# Changing a nanobody against a TusA family sulfurtransferase

The site on this TusA family sulfurtransferase from Rhodospirillales posed a mixed chemical problem. A binder had to cover a nonpolar patch of cysteine, proline, valine and leucine while accommodating basic side chains on one helix and acidic ones on another.

Target sequence: MGDTTVLDVKGLGCPVPILRANRAVKEMIPGDTLEILATDSDAPQDFEIFCDNTGHRYLGCEKQDDVFVIRLEIVT

Starting nanobody: QVQLVESGGGSVQAGGSLRLSCAASGVTDDDFYEGWFRQAPGKQREFVAAIDWDGSPIYYADSVKGRFTITRDNAKNTMYLQMDSLKPEDTAVYYCNAWSEDAISYDDIYWGQGTQVTVSS

Folding the sequences together gives this model.
Amino acid sequence: MGDTTVLDVKGLGCPVPILRANRAVKEMIPGDTLEILATDSDAPQDFEIFCDNTGHRYLGCEKQDDVFVIRLEIVT
Amino acid sequence: QVQLVESGGGSVQAGGSLRLSCAASGVTDDDFYEGWFRQAPGKQREFVAAIDWDGSPIYYADSVKGRFTITRDNAKNTMYLQMDSLKPEDTAVYYCNAWSEDAISYDDIYWGQGTQVTVSS
Repeated sequence: MGDTTVLDVKGLGCPVPILRANRAVKEMIPGDTLEILATDSDAPQDFEIFCDNTGHRYLGCEKQDDVFVIRLEIVT
Repeated sequence: QVQLVESGGGSVQAGGSLRLSCAASGVTDDDFYEGWFRQAPGKQREFVAAIDWDGSPIYYADSVKGRFTITRDNAKNTMYLQMDSLKPEDTAVYYCNAWSEDAISYDDIYWGQGTQVTVSS
């Protein structure tokens, strides 16, 4: 069971959340989970694309009030 | 002061190829991102591709994956977007972009002037 790191990118728009997530995943290890808190309506799709391009596993997106809670798992 | 200059745009028939170039100057950060956005007439701007400071592509839009390739030549401080198998829906103004690793908002993104790509059927 890996650790969870929270990345708060509420209020930030494309492409900034992707850039911050890329920086975060470089410091994480396989099995860890990155939980992204975002408000940009494009963020859930952008993170699916990010996972597809980087090889990390997209775990899903939940919307809590006005915040998207996006989770991905570090694979490499 | 960061300046970005695009080149390589033009007109091509569907199925053709173009290579866009983005020359950057004034970048002082060791770690920065570069990328491309495009905007078709009457549509919102679309994030197309991005590459990190290690030269690793980190994003391709689904609409271009497998057809576009982003690369970087560190010696020339120039980024490229190789566009193959072009389709009429790829017609847009393409903007190169740069931003530091600590970019916080959309306003912290450096933009080029744009280069027109037109794909005829």

All structures were modelled, and each effect on binding was judged from the predicted interface rather than measured. Numbering is sequential along each chain, and residues belong to the binder unless assigned to the target. Each round changed the incumbent, the best design so far.

## 1. Ile58→Arg

Ile58→Arg in CDR2 was predicted to weaken binding. Isoleucine had rested against target Asn22, whereas the variant could not be placed reliably. A long, charged side chain probably suited this packing role poorly.

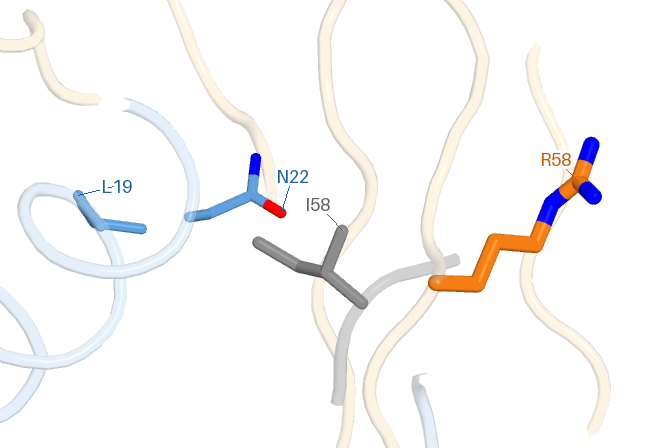
Ile58→Arg, overlaid on the earlier pose near target Leu19 and Asn22, with the old side chain gray, the new one orange and target residues blue. Only one of the repeated predictions is pictured each time, with dashes for its possible hydrogen bonds; the text counts only contacts that most of the models share.

## 2. Trp99→Tyr and Ile104→Thr

With Trp99→Tyr and Ile104→Thr in CDR3, the nanobody was predicted to bind worse, and its pose became uncertain. Trp99 had covered target Pro15 and Leu19, while Ile104 only grazed the target. Both changes reduced nonpolar surface, though their effects could not be separated.

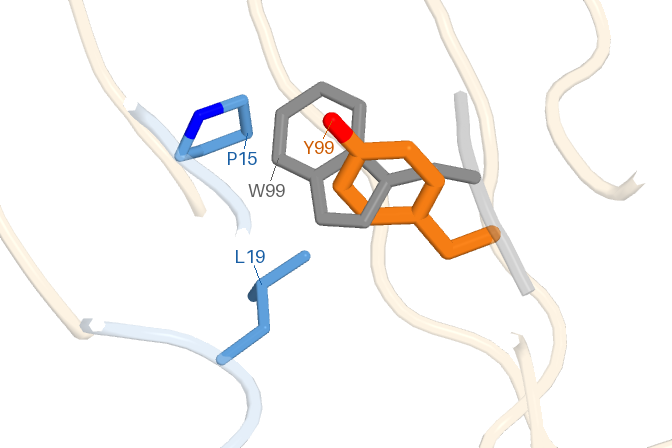
Trp99→Tyr beside target Pro15 and Leu19.

## 3. Asp54→Tyr and Ile104→Lys

Asp54→Tyr and Ile104→Lys were predicted to impair binding. No dependable pose emerged. Tyrosine could not reproduce the salt bridge from Asp54 in CDR2 to target Lys26, and lysine added positive charge near target Arg20. Either could have contributed.

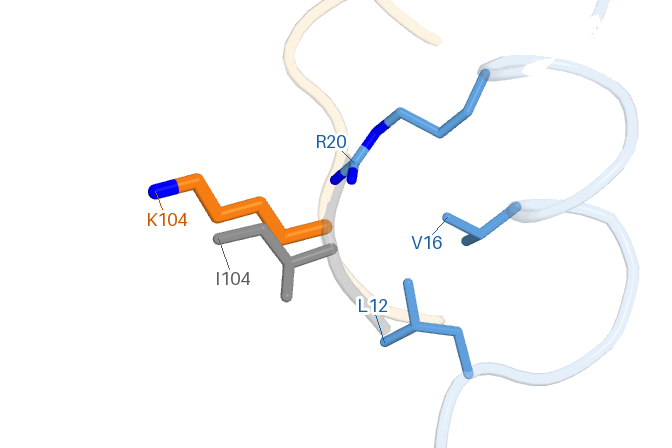
Ile104→Lys beside target Leu12, Val16 and Arg20.

## 4. Tyr33→His, Ser56→Val and Tyr106→Asn

Together, Tyr33→His, Ser56→Val and Tyr106→Asn were predicted to strengthen binding, and all were carried forward. In CDR1, His33 kept tyrosine's hydrogen bond to target Asn22 and its packing on target Leu19, lost the bond to that leucine's backbone, and gained packing on target Arg23. Val56 brushed target Lys26, and Asn106 lay lightly along target Gly13 to Val16. Target Arg23 also gained contacts with Asp31 and Trp53 but lost its salt bridge to Glu101. No single change could be credited.

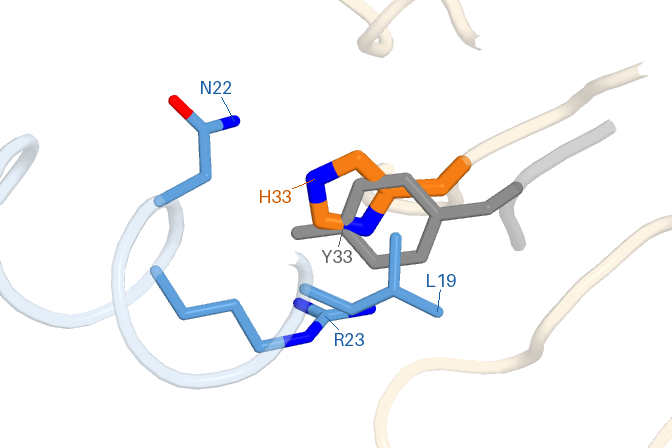
Tyr33→His beside target Leu19, Asn22 and Arg23.

## 5. Phe32→His

Phe32→His in CDR1 left predicted binding essentially unchanged, so the incumbent stayed. Both rings only skimmed target Arg23, suggesting a peripheral position. His33 and Ser100 lost their contacts with that arginine at no evident cost.

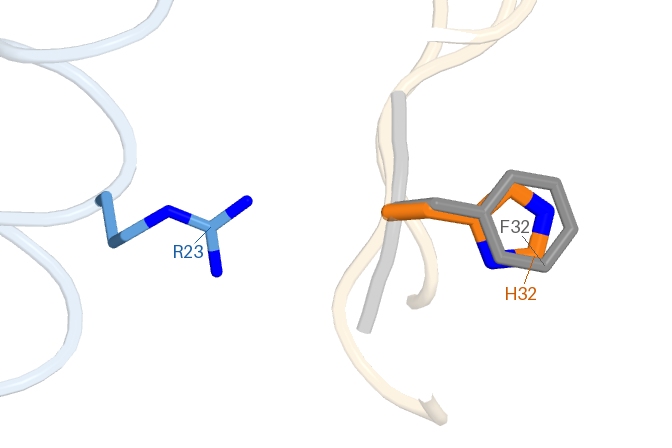
Phe32→His beside target Arg23.

## 6. Pro57→Leu

Pro57→Leu was predicted to weaken binding sharply. Proline had made only slight contact with target Asn53 and Thr54, yet the variant had no reliable pose. Proline's rigidity may have shaped CDR2, or leucine may have been too bulky.

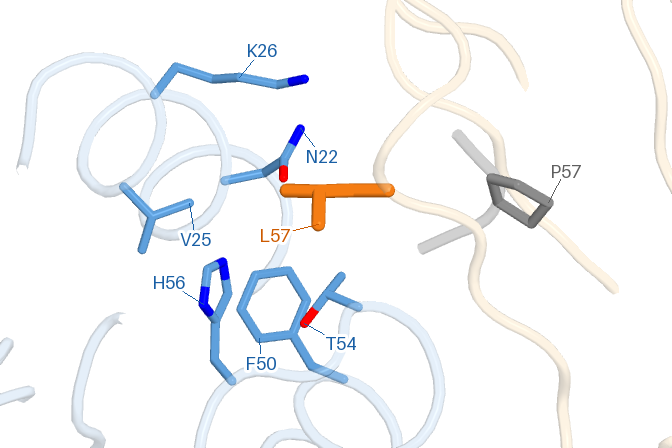
Pro57→Leu, overlaid on the earlier pose near target Asn22, Lys26, Phe50 and Thr54.

## 7. His33→Tyr, Asp54→Ala and Asn106→Asp

The variant carrying His33→Tyr, Asp54→Ala and Asn106→Asp was predicted to bind far worse. Tyr33 hydrogen-bonded to the backbone of target Leu19 and Arg23, but Ala54 gave up the salt bridge to target Lys26, and Asp106 grazed only target Cys14. Asp52 also lost its hydrogen bond to target Asn22. These losses may have outweighed the added bonds.

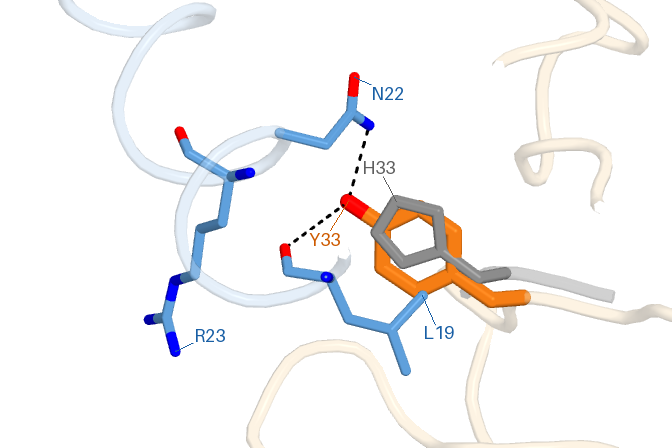
His33→Tyr beside target Leu19, Asn22 and Arg23.

## 8. Asp52→Glu and Ser105→Lys

Asp52→Glu and Ser105→Lys were predicted to impair binding severely. Glu52 preserved the bonds to target Asn22 and Lys26, while Lys105 lost serine's faint contact with target Val16. His33 no longer bonded to target Asn22, and Asp31 and Trp53 released target Arg23. The longer acid may have displaced its neighbors, but it was not tested alone.

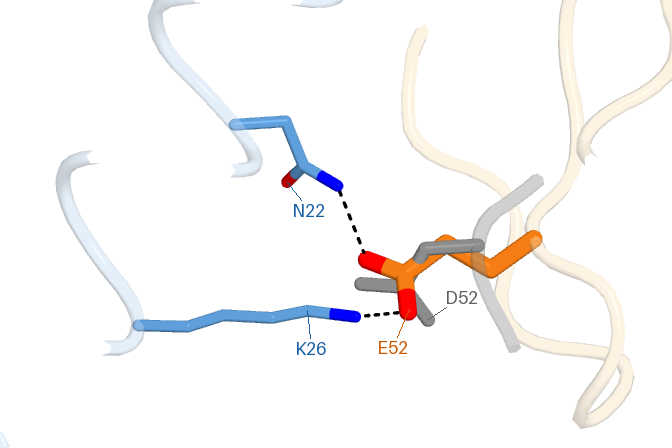
Asp52→Glu beside target Asn22 and Lys26.

## 9. His33→Asn and Ile58→His

Combining His33→Asn with Ile58→His was predicted to weaken binding greatly. Asn33 bonded to target Arg23 but abandoned target Leu19 and Asn22. His58 lost isoleucine's packing on target Asn22, Phe50 and Thr54. The pose shifted, taking framework Phe47 off target Cys14 and Pro15, which suggested that the replaced side chains had helped seat the nanobody.

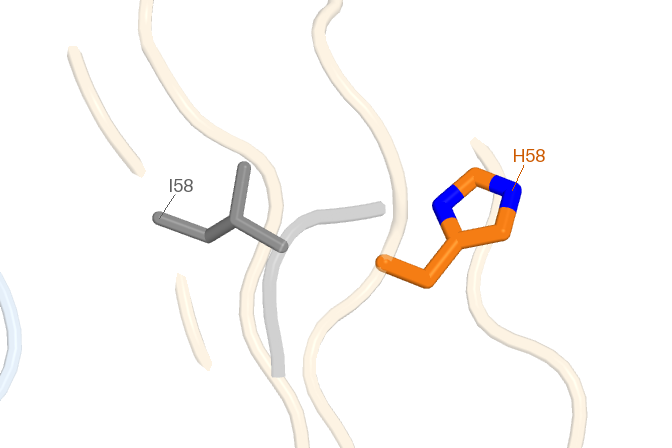
Ile58→His, with the old binder overlaid on the new pose and no target residue near enough to draw.

## 10. Asp31→Asn, Pro57→Leu and Ile104→Leu

With Asp31→Asn, Pro57→Leu and Ile104→Leu, the design was predicted to bind much worse. Asp31 had bonded to target Arg23 through the backbone, and the other positions had made only marginal contacts. The variant could not be positioned confidently, an effect that Pro57→Leu had already produced alone.

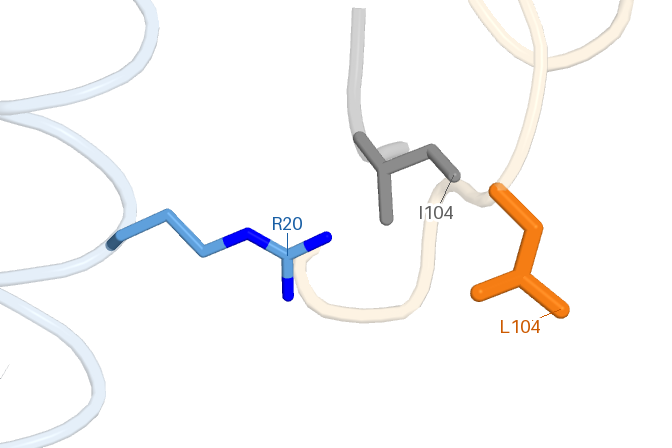
Ile104→Leu, overlaid on the earlier pose near target Arg20.

## 11. His33→Asn, Asp54→Gln and Ser100→Leu

His33→Asn, Asp54→Gln and Ser100→Leu were predicted to impair binding. Asn33 and Gln54 merely brushed target Lys26, forfeiting histidine's contacts and aspartate's salt bridge. Leu100 lost serine's backbone hydrogen bond to target Arg23. A new bond from Asn106 to target Gly13 apparently did not compensate.

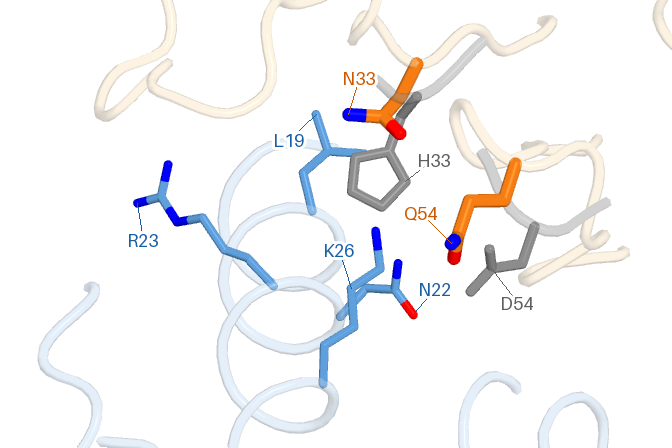
His33→Asn and Asp54→Gln beside target Leu19, Asn22, Arg23 and Lys26.

## 12. Asp31→Gly

Asp31→Gly in CDR1 was predicted to improve binding and gave a new incumbent. The backbone hydrogen bond to target Arg23 faded to a light touch. However, Trp99 traded target Pro15 for target Val16 and Arg20, and framework Phe37 gained packing on target Cys14. Glycine's flexibility may have let the surrounding loops settle more favorably.

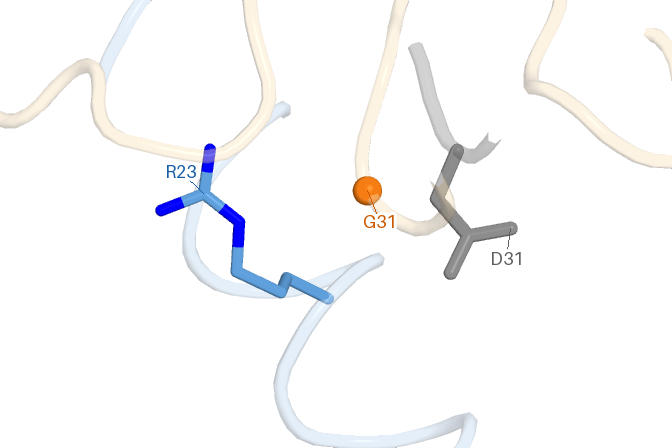
Asp31→Gly beside target Arg23.

## 13. Glu34→Leu and Ile104→Gln

Glu34→Leu and Ile104→Gln were predicted to strengthen binding, and both were retained. Position 34 made no consistent target contact before or after. Gln104 kept isoleucine's glancing contacts and also reached target Arg23. Framework Asp62 gained packing on target Ile49, while Ser100 lost its bond to target Arg23. These small differences did not clearly explain the gain.

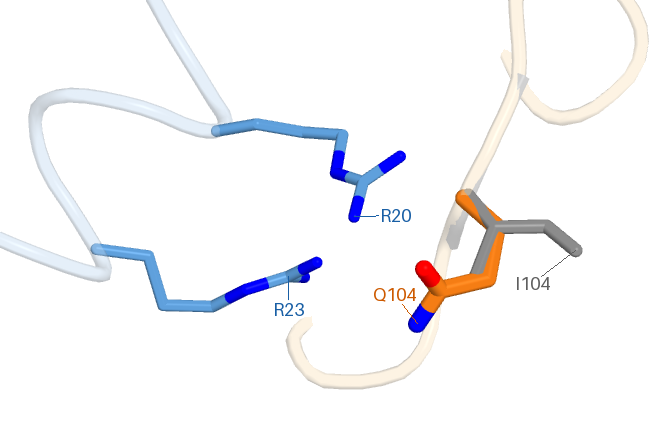
Ile104→Gln beside target Arg20 and Arg23.

## 14. Pro57→Phe and Asn106→Thr

The pair Pro57→Phe and Asn106→Thr was predicted to weaken binding drastically, leaving no trustworthy pose. In the incumbent, Asn106 hydrogen-bonded to the backbone of target Gly13 and Cys14, which the shorter threonine might not reach. Replacing Pro57, which only grazed target Asn53, could also have sufficed, as in round 6.

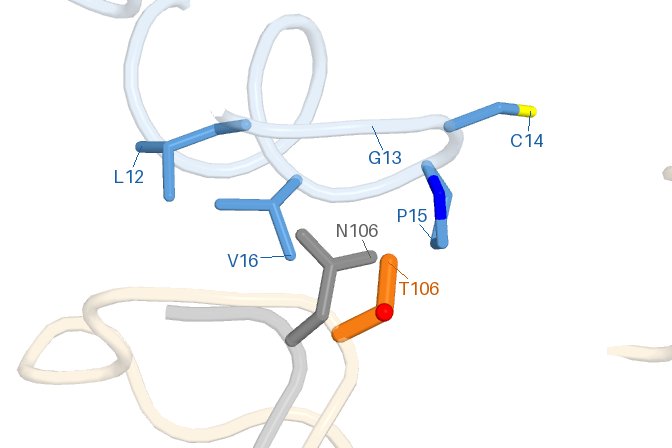
Asn106→Thr, overlaid on the earlier pose near target Leu12 to Val16.

## 15. Tyr59→Leu and Ile109→Val

After Tyr59→Leu and Ile109→Val, the nanobody was predicted to bind far worse. In CDR2, Leu59 kept packing on target Asp46 and Ile49 and added target Ile18, but lacked the hydroxyl to bond with the aspartate. In CDR3, the smaller Val109 lost contact with target Pro15 and Val16. Either loss could have mattered.

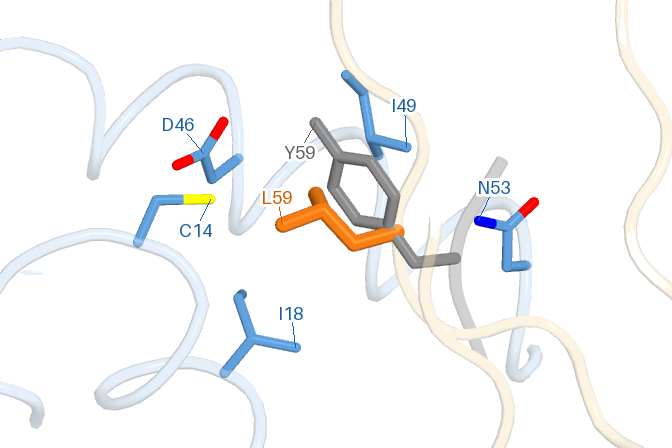
Tyr59→Leu beside target Ile18, Asp46 and Ile49.

## 16. His33→Arg

His33→Arg alone was predicted to impair binding substantially. Arginine still lay against target Leu19 but lost the hydrogen bond to target Asn22. Trp99 also left target Val16, and Ala103 lost its backbone bond to target Arg23. A long cation probably fitted poorly beside this basic helix.

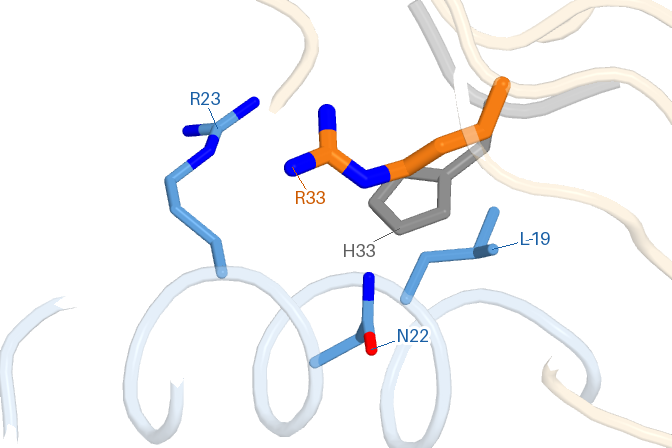
His33→Arg beside target Leu19, Asn22 and Arg23.

## The final design and what the target favors

The round 13 design was the best overall and was predicted to bind far better than the start, with a confidently modelled interface. It carried Asp31→Gly, Tyr33→His, Glu34→Leu, Ser56→Val, Ile104→Gln and Tyr106→Asn.

Final nanobody: QVQLVESGGGSVQAGGSLRLSCAASGVTDDGFHLGWFRQAPGKQREFVAAIDWDGVPIYYADSVKGRFTITRDNAKNTMYLQMDSLKPEDTAVYYCNAWSEDAQSNDDIYWGQGTQVTVSS

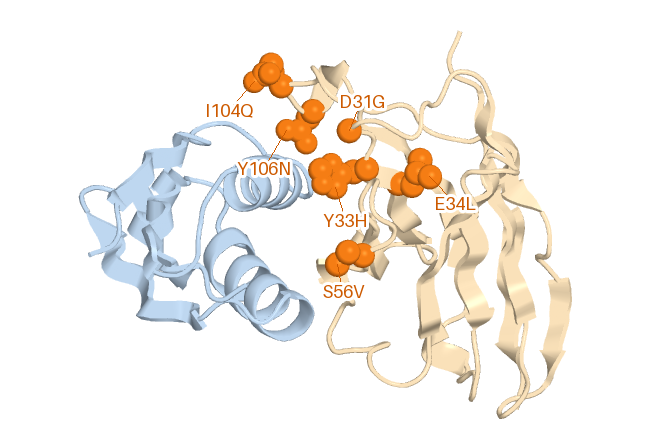
The final complex, with the target pale blue, the binder pale orange and side chains that differ from the start as orange spheres.

The predictions favored large nonpolar side chains over target Cys14, Pro15, Val16 and Leu19, supplied by Phe37, Phe47, Trp99 and Ile109. Around that patch, they favored well-placed polar groups: His33 for target Asn22, Asp52 and Asp54 for target Lys26, Tyr59 for target Asp46, and Asn106 for the target's loop backbone. Support for many of these came only from modelled contacts or combined changes.

Single changes gave the clearest guidance, favoring glycine at 31, proline at 57, and histidine at 33 and isoleucine at 58 over arginine. The predictions argued against bulky replacements for Pro57, added positive charge near the target's basic helix and, less certainly, removal of the acid at 54.